Swapping side chains in a minibinder against a glutaredoxin family protein

The target, a glutaredoxin family protein from an Actinomycetes bacterium: MRAVNDLPASRVQLIGKPECHLCDEAREVVQMVCDEMNVAFLERSILDDPDLYDEYWERIPVVLVDERVLEFWRINPERLRGALS

The starting binder, 65 residues long: MKKKKKPKRRARAWREILEIFAEKFRENPDDAEDIFDNIITTAPDEDDEDIREFIEEIKKFKKKD

Here is the predicted structure of the unmutated complex.
């Protein structure tokens, strides 16, 4: 589960929801870059957390790096790579 | 200023989001249509006038019919 104390909740978080085409496309990009960079990502659904829904419903899919919004709606793999370098 | 309630956090964020949406629409209309559909299908069902106003602003980009 957590190999280190309070493993950073993965540097990369993808906020989306089920049955979301944009979210599926974003996941594909995030998965590809994270595999390439040897980092994990955590996917979260706005349907599971009302605060998350309130914050992001109009912007999903959202990619956070280090708890900051990197991009939303469409994810540029080059920008994600840069944020992880 | 007495007539104006304190600004809601969502209303401020929505103005920024609308500006970014307009830019995305200009840059890539096909993506903008997908984004619009995602917003509409994700919007809360609740009866919230700020949400309704935001949705109306988003719909302006799609042009009637």
């Amino acid at each position: 589960m957590r190999a280190v104390n309070d493993l950073p909740a993965s540097r990369v978080q993808l906020i989306g929801k089920p049955e979301c085409h944009l979210c599926d496309e974003a996941r594909e990009v995030v998965q590809m870059v994270c595999d390439e960079m040897n980092v994990a990502f955590l996917e979260r659904s706005i349907l599971d957390d009302p605060d998350l829904y309130d914050e992001y419903w109009e912007r999903i899919p959202v990619v956070l790096v280090d708890e900051r919004v990197l991009e939303f709606w469409r994810i540029n793999p080059e920008r994600l790579r840069g944020a992880l370098s | 200023m007495k007539k104006k309630k304190k600004p809601k956090r969502r209303a401020r964020a929505w103005r920024e989001i609308l500006e970014i949406f307009a830019e995305k629409f200009r840059e890539n209309p096909d993506d903008a249509e997908d984004i619009f559909d995602n917003i509409i299908t994700t919007a809360p069902d609740e009866d919230d006038e700020d949400i309704r106003e935001f949705i109306e602003e988003i719909k302006k980009f799609k042009k009637k019919d």

The target's site includes aromatic Y53, W57, F72 and W73, aliphatic L22 and I60, acidic D54, E55 and E58, and basic K17, R59 and R74. The binder meets it with three helices and a connecting loop. All structures and outcomes here are computed, and none has been measured. Every swap is in the binder, and each variant is compared with the reference, the best design up to that point.

What does I40->V do in helix 2? Predicted binding is essentially unchanged. Neither side chain keeps steady contact with the target, so removing a carbon probably leaves the interface undisturbed.

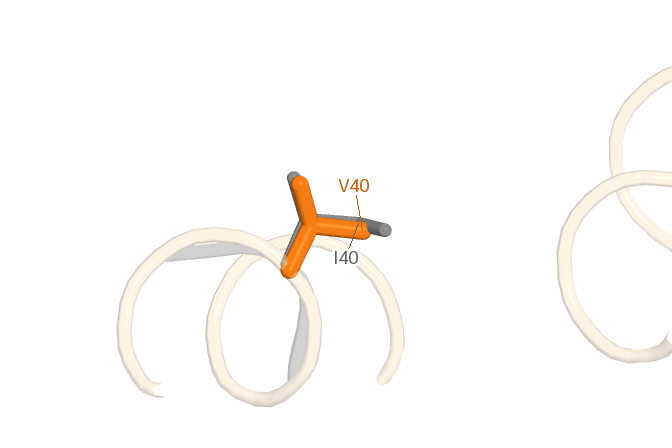
I40->V, with no target residue near enough to draw; close-ups show old side chains in gray, new ones in orange and target residues in blue. The close-ups each come from a single predicted structure, whose polar contacts are dashed; the description keeps to bonds found in a majority of the models.

How does F54->W fare in helix 3? Predicted binding is weaker. Phenylalanine lies against the target's W57 and E58, whereas tryptophan keeps only W57. The binder's W14 also loses its hydrogen bond and packing with E58, suggesting that the larger ring unsettles its neighbors.

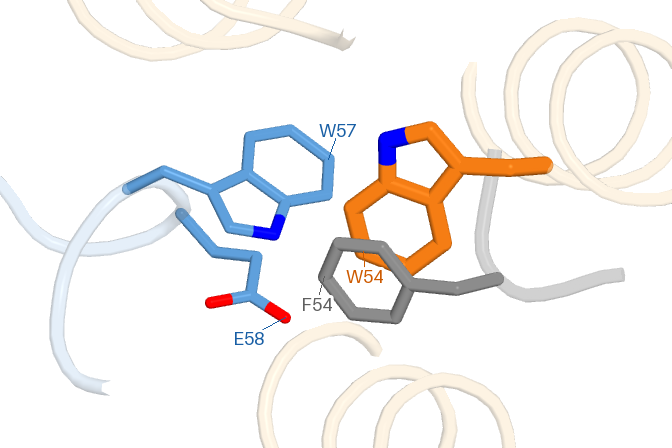
F54->W beside the target's W57 and E58.

What follows from D31->E in helix 2? The variant performs about the same in silico. Both acids touch the target's R74 and form a salt bridge with it, so either length seems to serve.

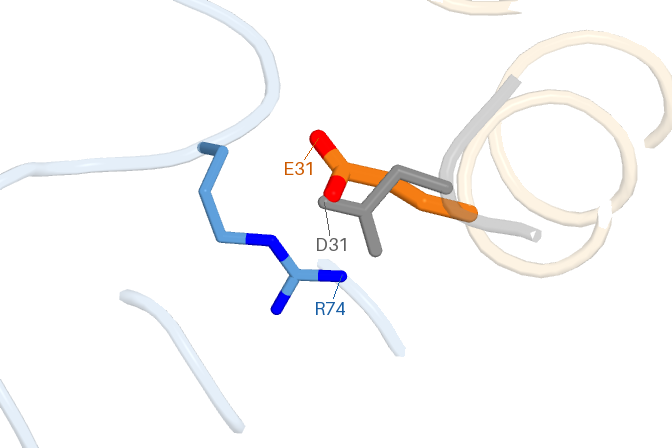
D31->E beside the target's R74.

And A43->S, in the loop after helix 2? Predicted binding holds level. Serine rests against the target's W57 as alanine does, and its hydroxyl brings no evident benefit.

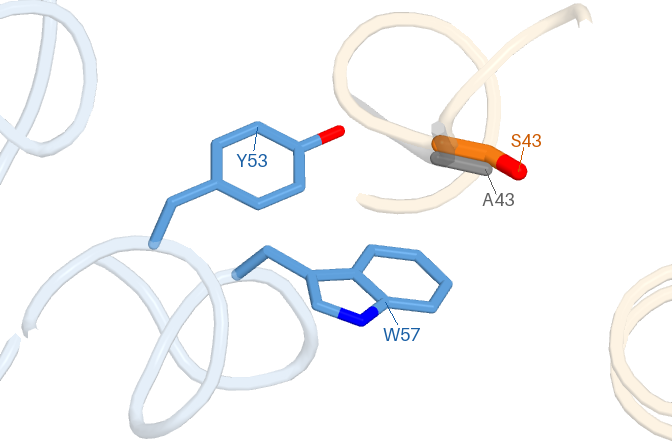
A43->S with the target's Y53 and W57.

What happens with F54->I? The variant is predicted to bind more weakly. Isoleucine loses steady contact with the target's W57 and E58, and the binder's W14 again loses its hydrogen bond to E58. A smaller, branched side chain apparently cannot replace the flat ring.

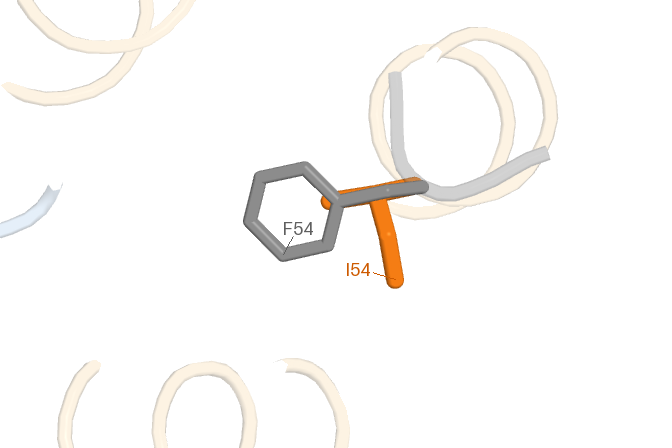
F54->I, with the old binder laid onto the new pose and no target residue near enough to draw.

How do W14->I, D31->T, N38->V and T41->Q work together? They underperform in silico. Position 14 loses its hold on the target's E58, and position 31 its salt bridge to R74. V38 touches the target's C20, L22 and I60 but cannot make asparagine's hydrogen bond to the I60 backbone. Q41 gains a hydrogen bond to the target's K17. The lost polar contacts may outweigh that gain, though no swap can be singled out.

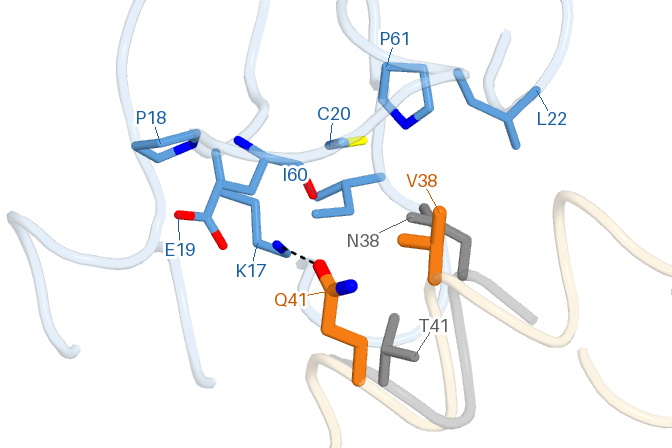
N38->V and T41->Q among target residues including K17, C20, L22 and I60.

Does K24->L in helix 1 make a difference? Predicted binding stays about the same. Leucine leans on the target's W73 as lysine does, which suggests that this contact needs no charge.

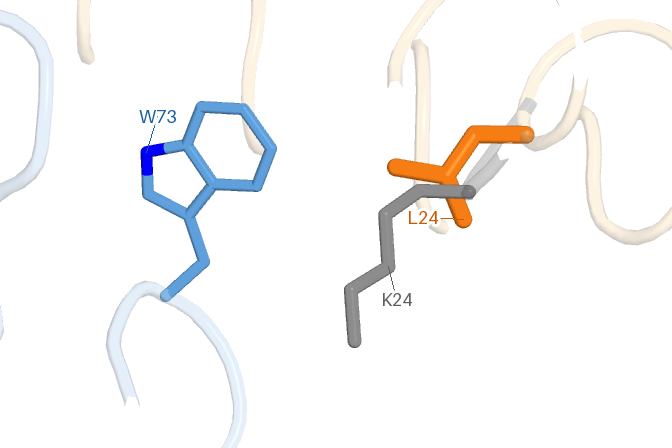
K24->L beside the target's W73.

What about K24->R with D34->E? Predicted binding is stronger, and this variant becomes the reference. R24 only grazes the target's F72, W73 and R74, where lysine rested on W73. In helix 2, E34 preserves aspartate's contact with the target's L22 and salt bridge to R74, but comes near the like-charged E25. These contacts do not explain the gain, and neither swap is tested alone.

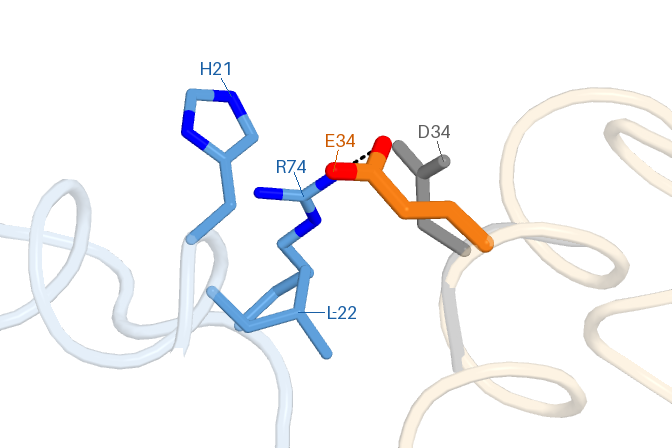
D34->E with the target's H21, L22 and R74.

How does F21->Y, in helix 1, fare with F54->L? The pair is predicted to bind more weakly. Tyrosine maintains contact with the target's W73, while L54 keeps W57 but loses E58. That echoes the earlier swaps at 54, although the tyrosine may also contribute.

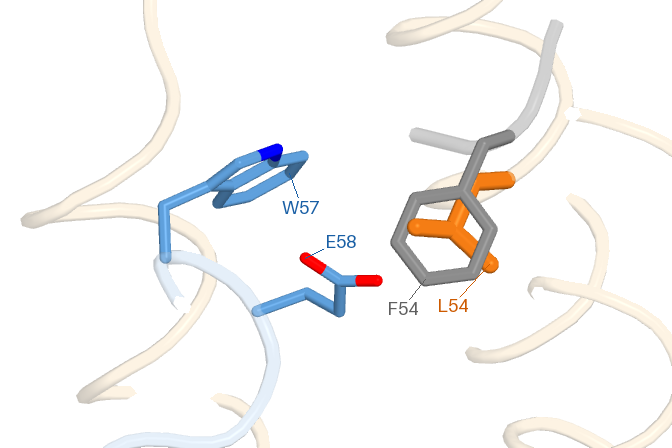
F54->L beside the target's W57 and E58.

What comes of D31->Y with T41->I? Predicted binding is far weaker, and the binder can no longer be placed reliably. In the reference, D31 pairs with the target's R74 and T41 brushes K17. Removing the charge and adding bulk near these basic residues may be responsible, but the new contacts are unknown.

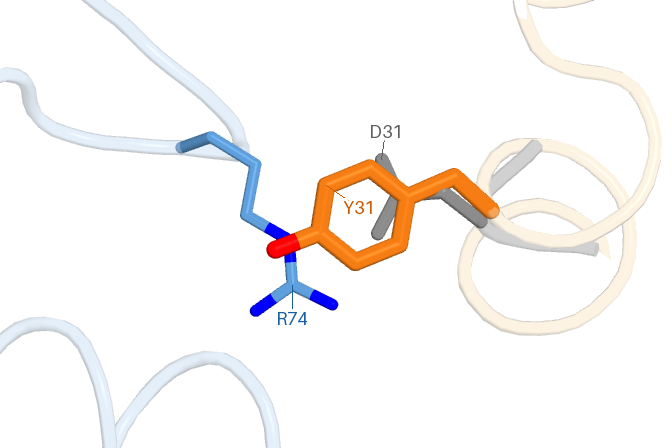
D31->Y near the target's R74, with the variant laid onto the earlier design's pose.

What does I58->L do in helix 3? It outperforms the reference in silico and is carried forward. Neither residue touches the target steadily, so contacts offer no explanation. Leucine generally suits helices better than isoleucine and might steady the binder's fold.

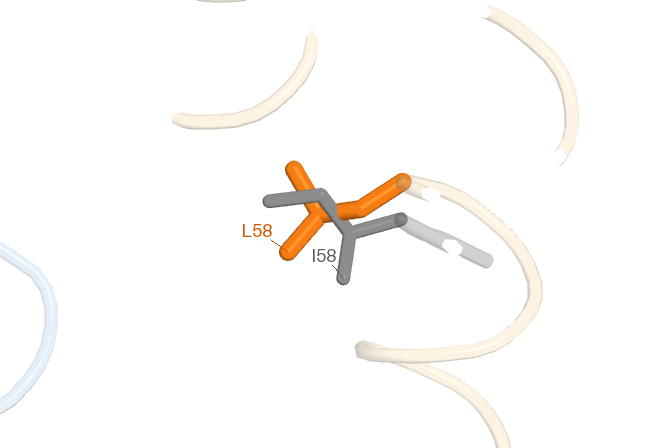
I58->L, with no target residue near enough to draw.

How do R24->V and A43->M compare? Predicted binding is about level, so neither is kept. V24 only skims the target's W73. M43 stays against the target's W57, and its backbone gains a hydrogen bond to Y53. Elsewhere, binder E34 gains a hydrogen bond to target H21, binder I39 shifts from target W73 to E58, and binder T42 loses target I60. The gains and losses may cancel.

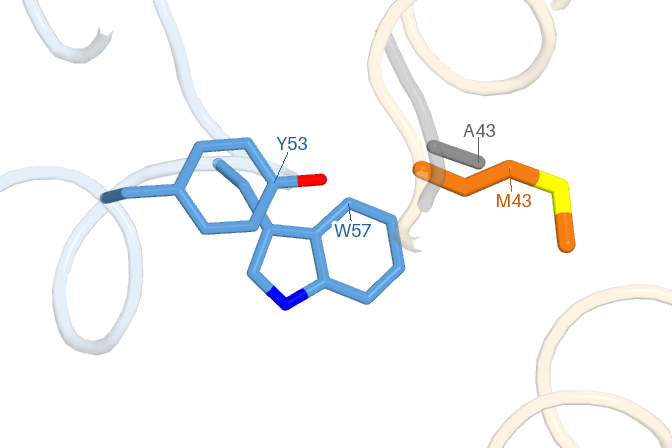
A43->M with the target's Y53 and W57.

What is the effect of I35->K with I51->H? The variant underperforms badly in silico, with no dependable bound arrangement. In the reference, I35 in helix 2 meets the target's W73, and I51 in helix 3 meets W57. More polar side chains plausibly spoil these hydrophobic contacts or the binder's own core.

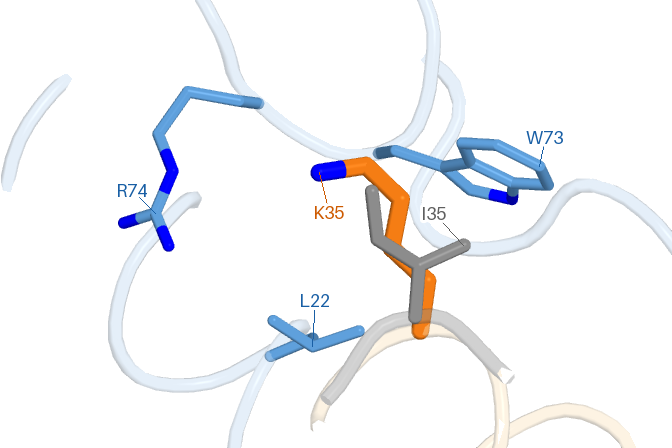
I35->K with the target's L22, W73 and R74.

How does the combination K8->L, I20->V, D31->S and F54->L perform? Predicted binding is weaker. Position 8 has no steady target contact either way, and V20, also in helix 1, keeps the target's F72 and W73. S31 gives up the salt bridge to the target's R74, and L54 loses E58. Those losses are the likeliest causes, but cannot be separated.

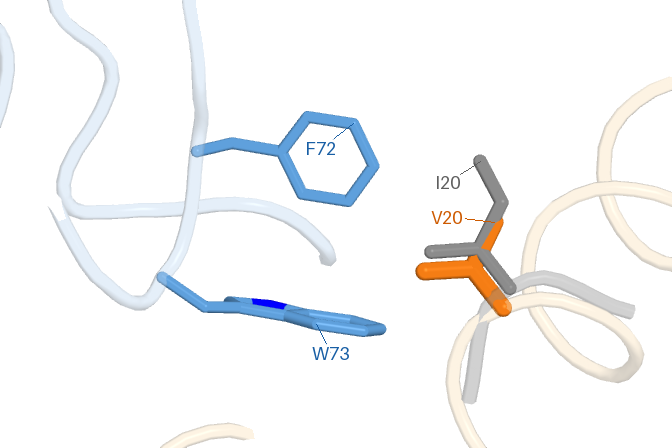
I20->V beside the target's F72 and W73.

What does A13->I do in helix 1? The variant is predicted to bind more tightly and becomes the reference. Alanine has no steady target contact, while isoleucine just reaches the target's R59. The binder's K5 also settles against target E55 and hydrogen-bonds to the D54 and E55 backbone, so part of the benefit may be indirect.

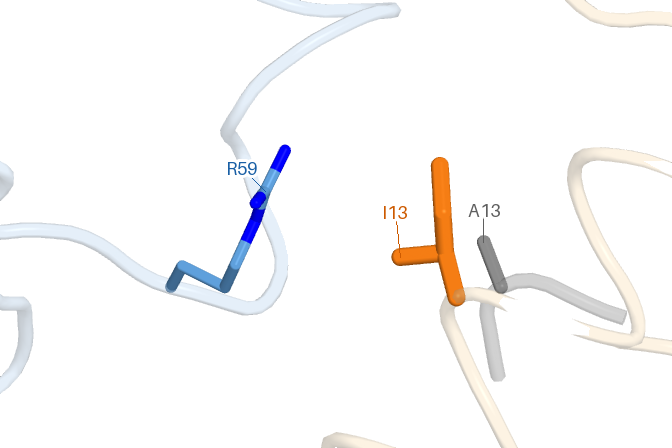
A13->I beside the target's R59.

What happens with K5->N, R9->H, A43->V and P44->V? Predicted binding is much weaker, and the modelled placement is too uncertain to read. In the reference, K5 and R9 form salt bridges with the target's E58 and E55 respectively, A43 touches W57, and P44 touches Y53 and W57. Losing positive charge, reshaping the loop, or both could account for the drop.

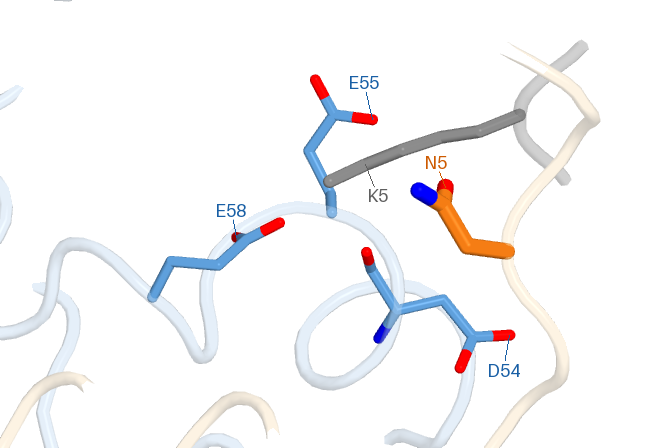
K5->N near the target's D54, E55 and E58, with the variant laid onto the earlier design's pose.

Does I20->E change anything? The variant performs much like the reference in silico and is not kept. Glutamate still lies against the target's F72 and W73, perhaps through its methylene groups. The binder's K5 loses its backbone hydrogen bonds to target D54 and E55 and its packing on E55, so these seem dispensable here.

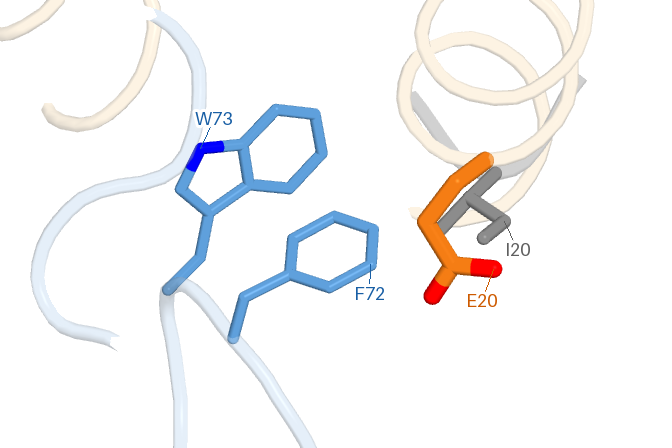
I20->E beside the target's F72 and W73.

How do K5->L, I17->V, R26->K and F61->I fare together? Predicted binding is stronger, and the swaps are carried forward. In the N-terminal loop, L5 gives up the salt bridge to the target's E58 but still touches E55, and its backbone hydrogen-bonds to D54. In helix 1, V17 trades the target's E58 for F72 while keeping R59 and W73, and I13 now sits more firmly against R59. Positions 26 and 61 have no steady target contact before or after. Helix 1 may fit more snugly, but no single swap can take the credit.

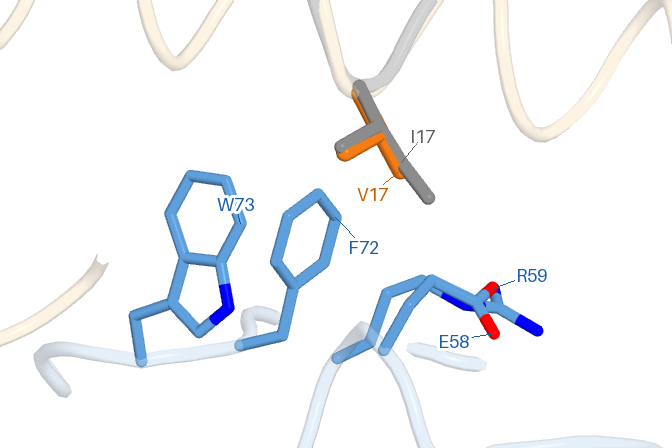
I17->V with the target's E58, R59, F72 and W73.

That variant is the best overall, carrying K5->L, A13->I, I17->V, K24->R, R26->K, D34->E, I58->L and F61->I. It far outperforms the starting design in silico, and its interface is modelled with confidence.

Its sequence: MKKKLKPKRRARIWREVLEIFAERFKENPDDAEEIFDNIITTAPDEDDEDIREFIEELKKIKKKD

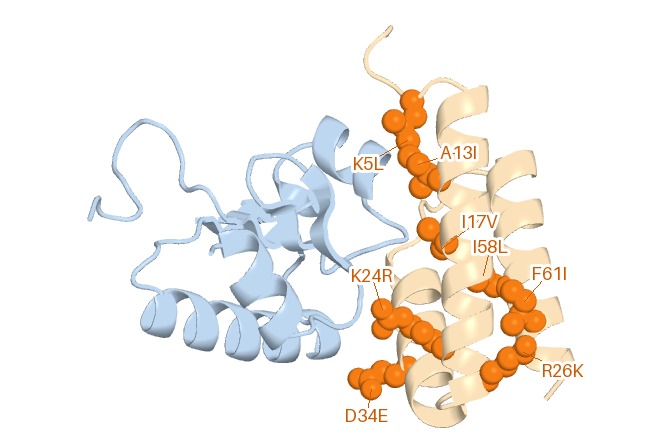
The final complex, with the target in pale blue, the binder in pale orange and side chains that differ from the start as orange spheres.

The predictions favor a binder that covers both of the target's tryptophans with largely hydrophobic side chains. Binder V17, F21, I35 and I39 meet W73, while T42, A43, P44, I51 and F54 meet W57. Phenylalanine is the preferred residue tried at 54, where it also reaches target E58 alongside binder W14. Isoleucine is favored over alanine at 13, near target R59, and leucine over isoleucine at 58, away from the interface.

Around this center, the predictions favor complementary charges and hydrogen bonds: binder R9 and R10 opposite target E55 and D54, acids at 31 and 34 opposite R74, and N38 bonded to the I60 backbone. Binder positions 20, 24 and 40 tolerate some variety, as does 43 with serine or methionine.

The clearest thing to avoid is replacing F54. Removing the acid at 31, putting polar residues at 35 and 51, or changing W14, N38, R9 or P44 also accompanies weaker predicted binding, though only in variants with several swaps, so their individual costs remain uncertain.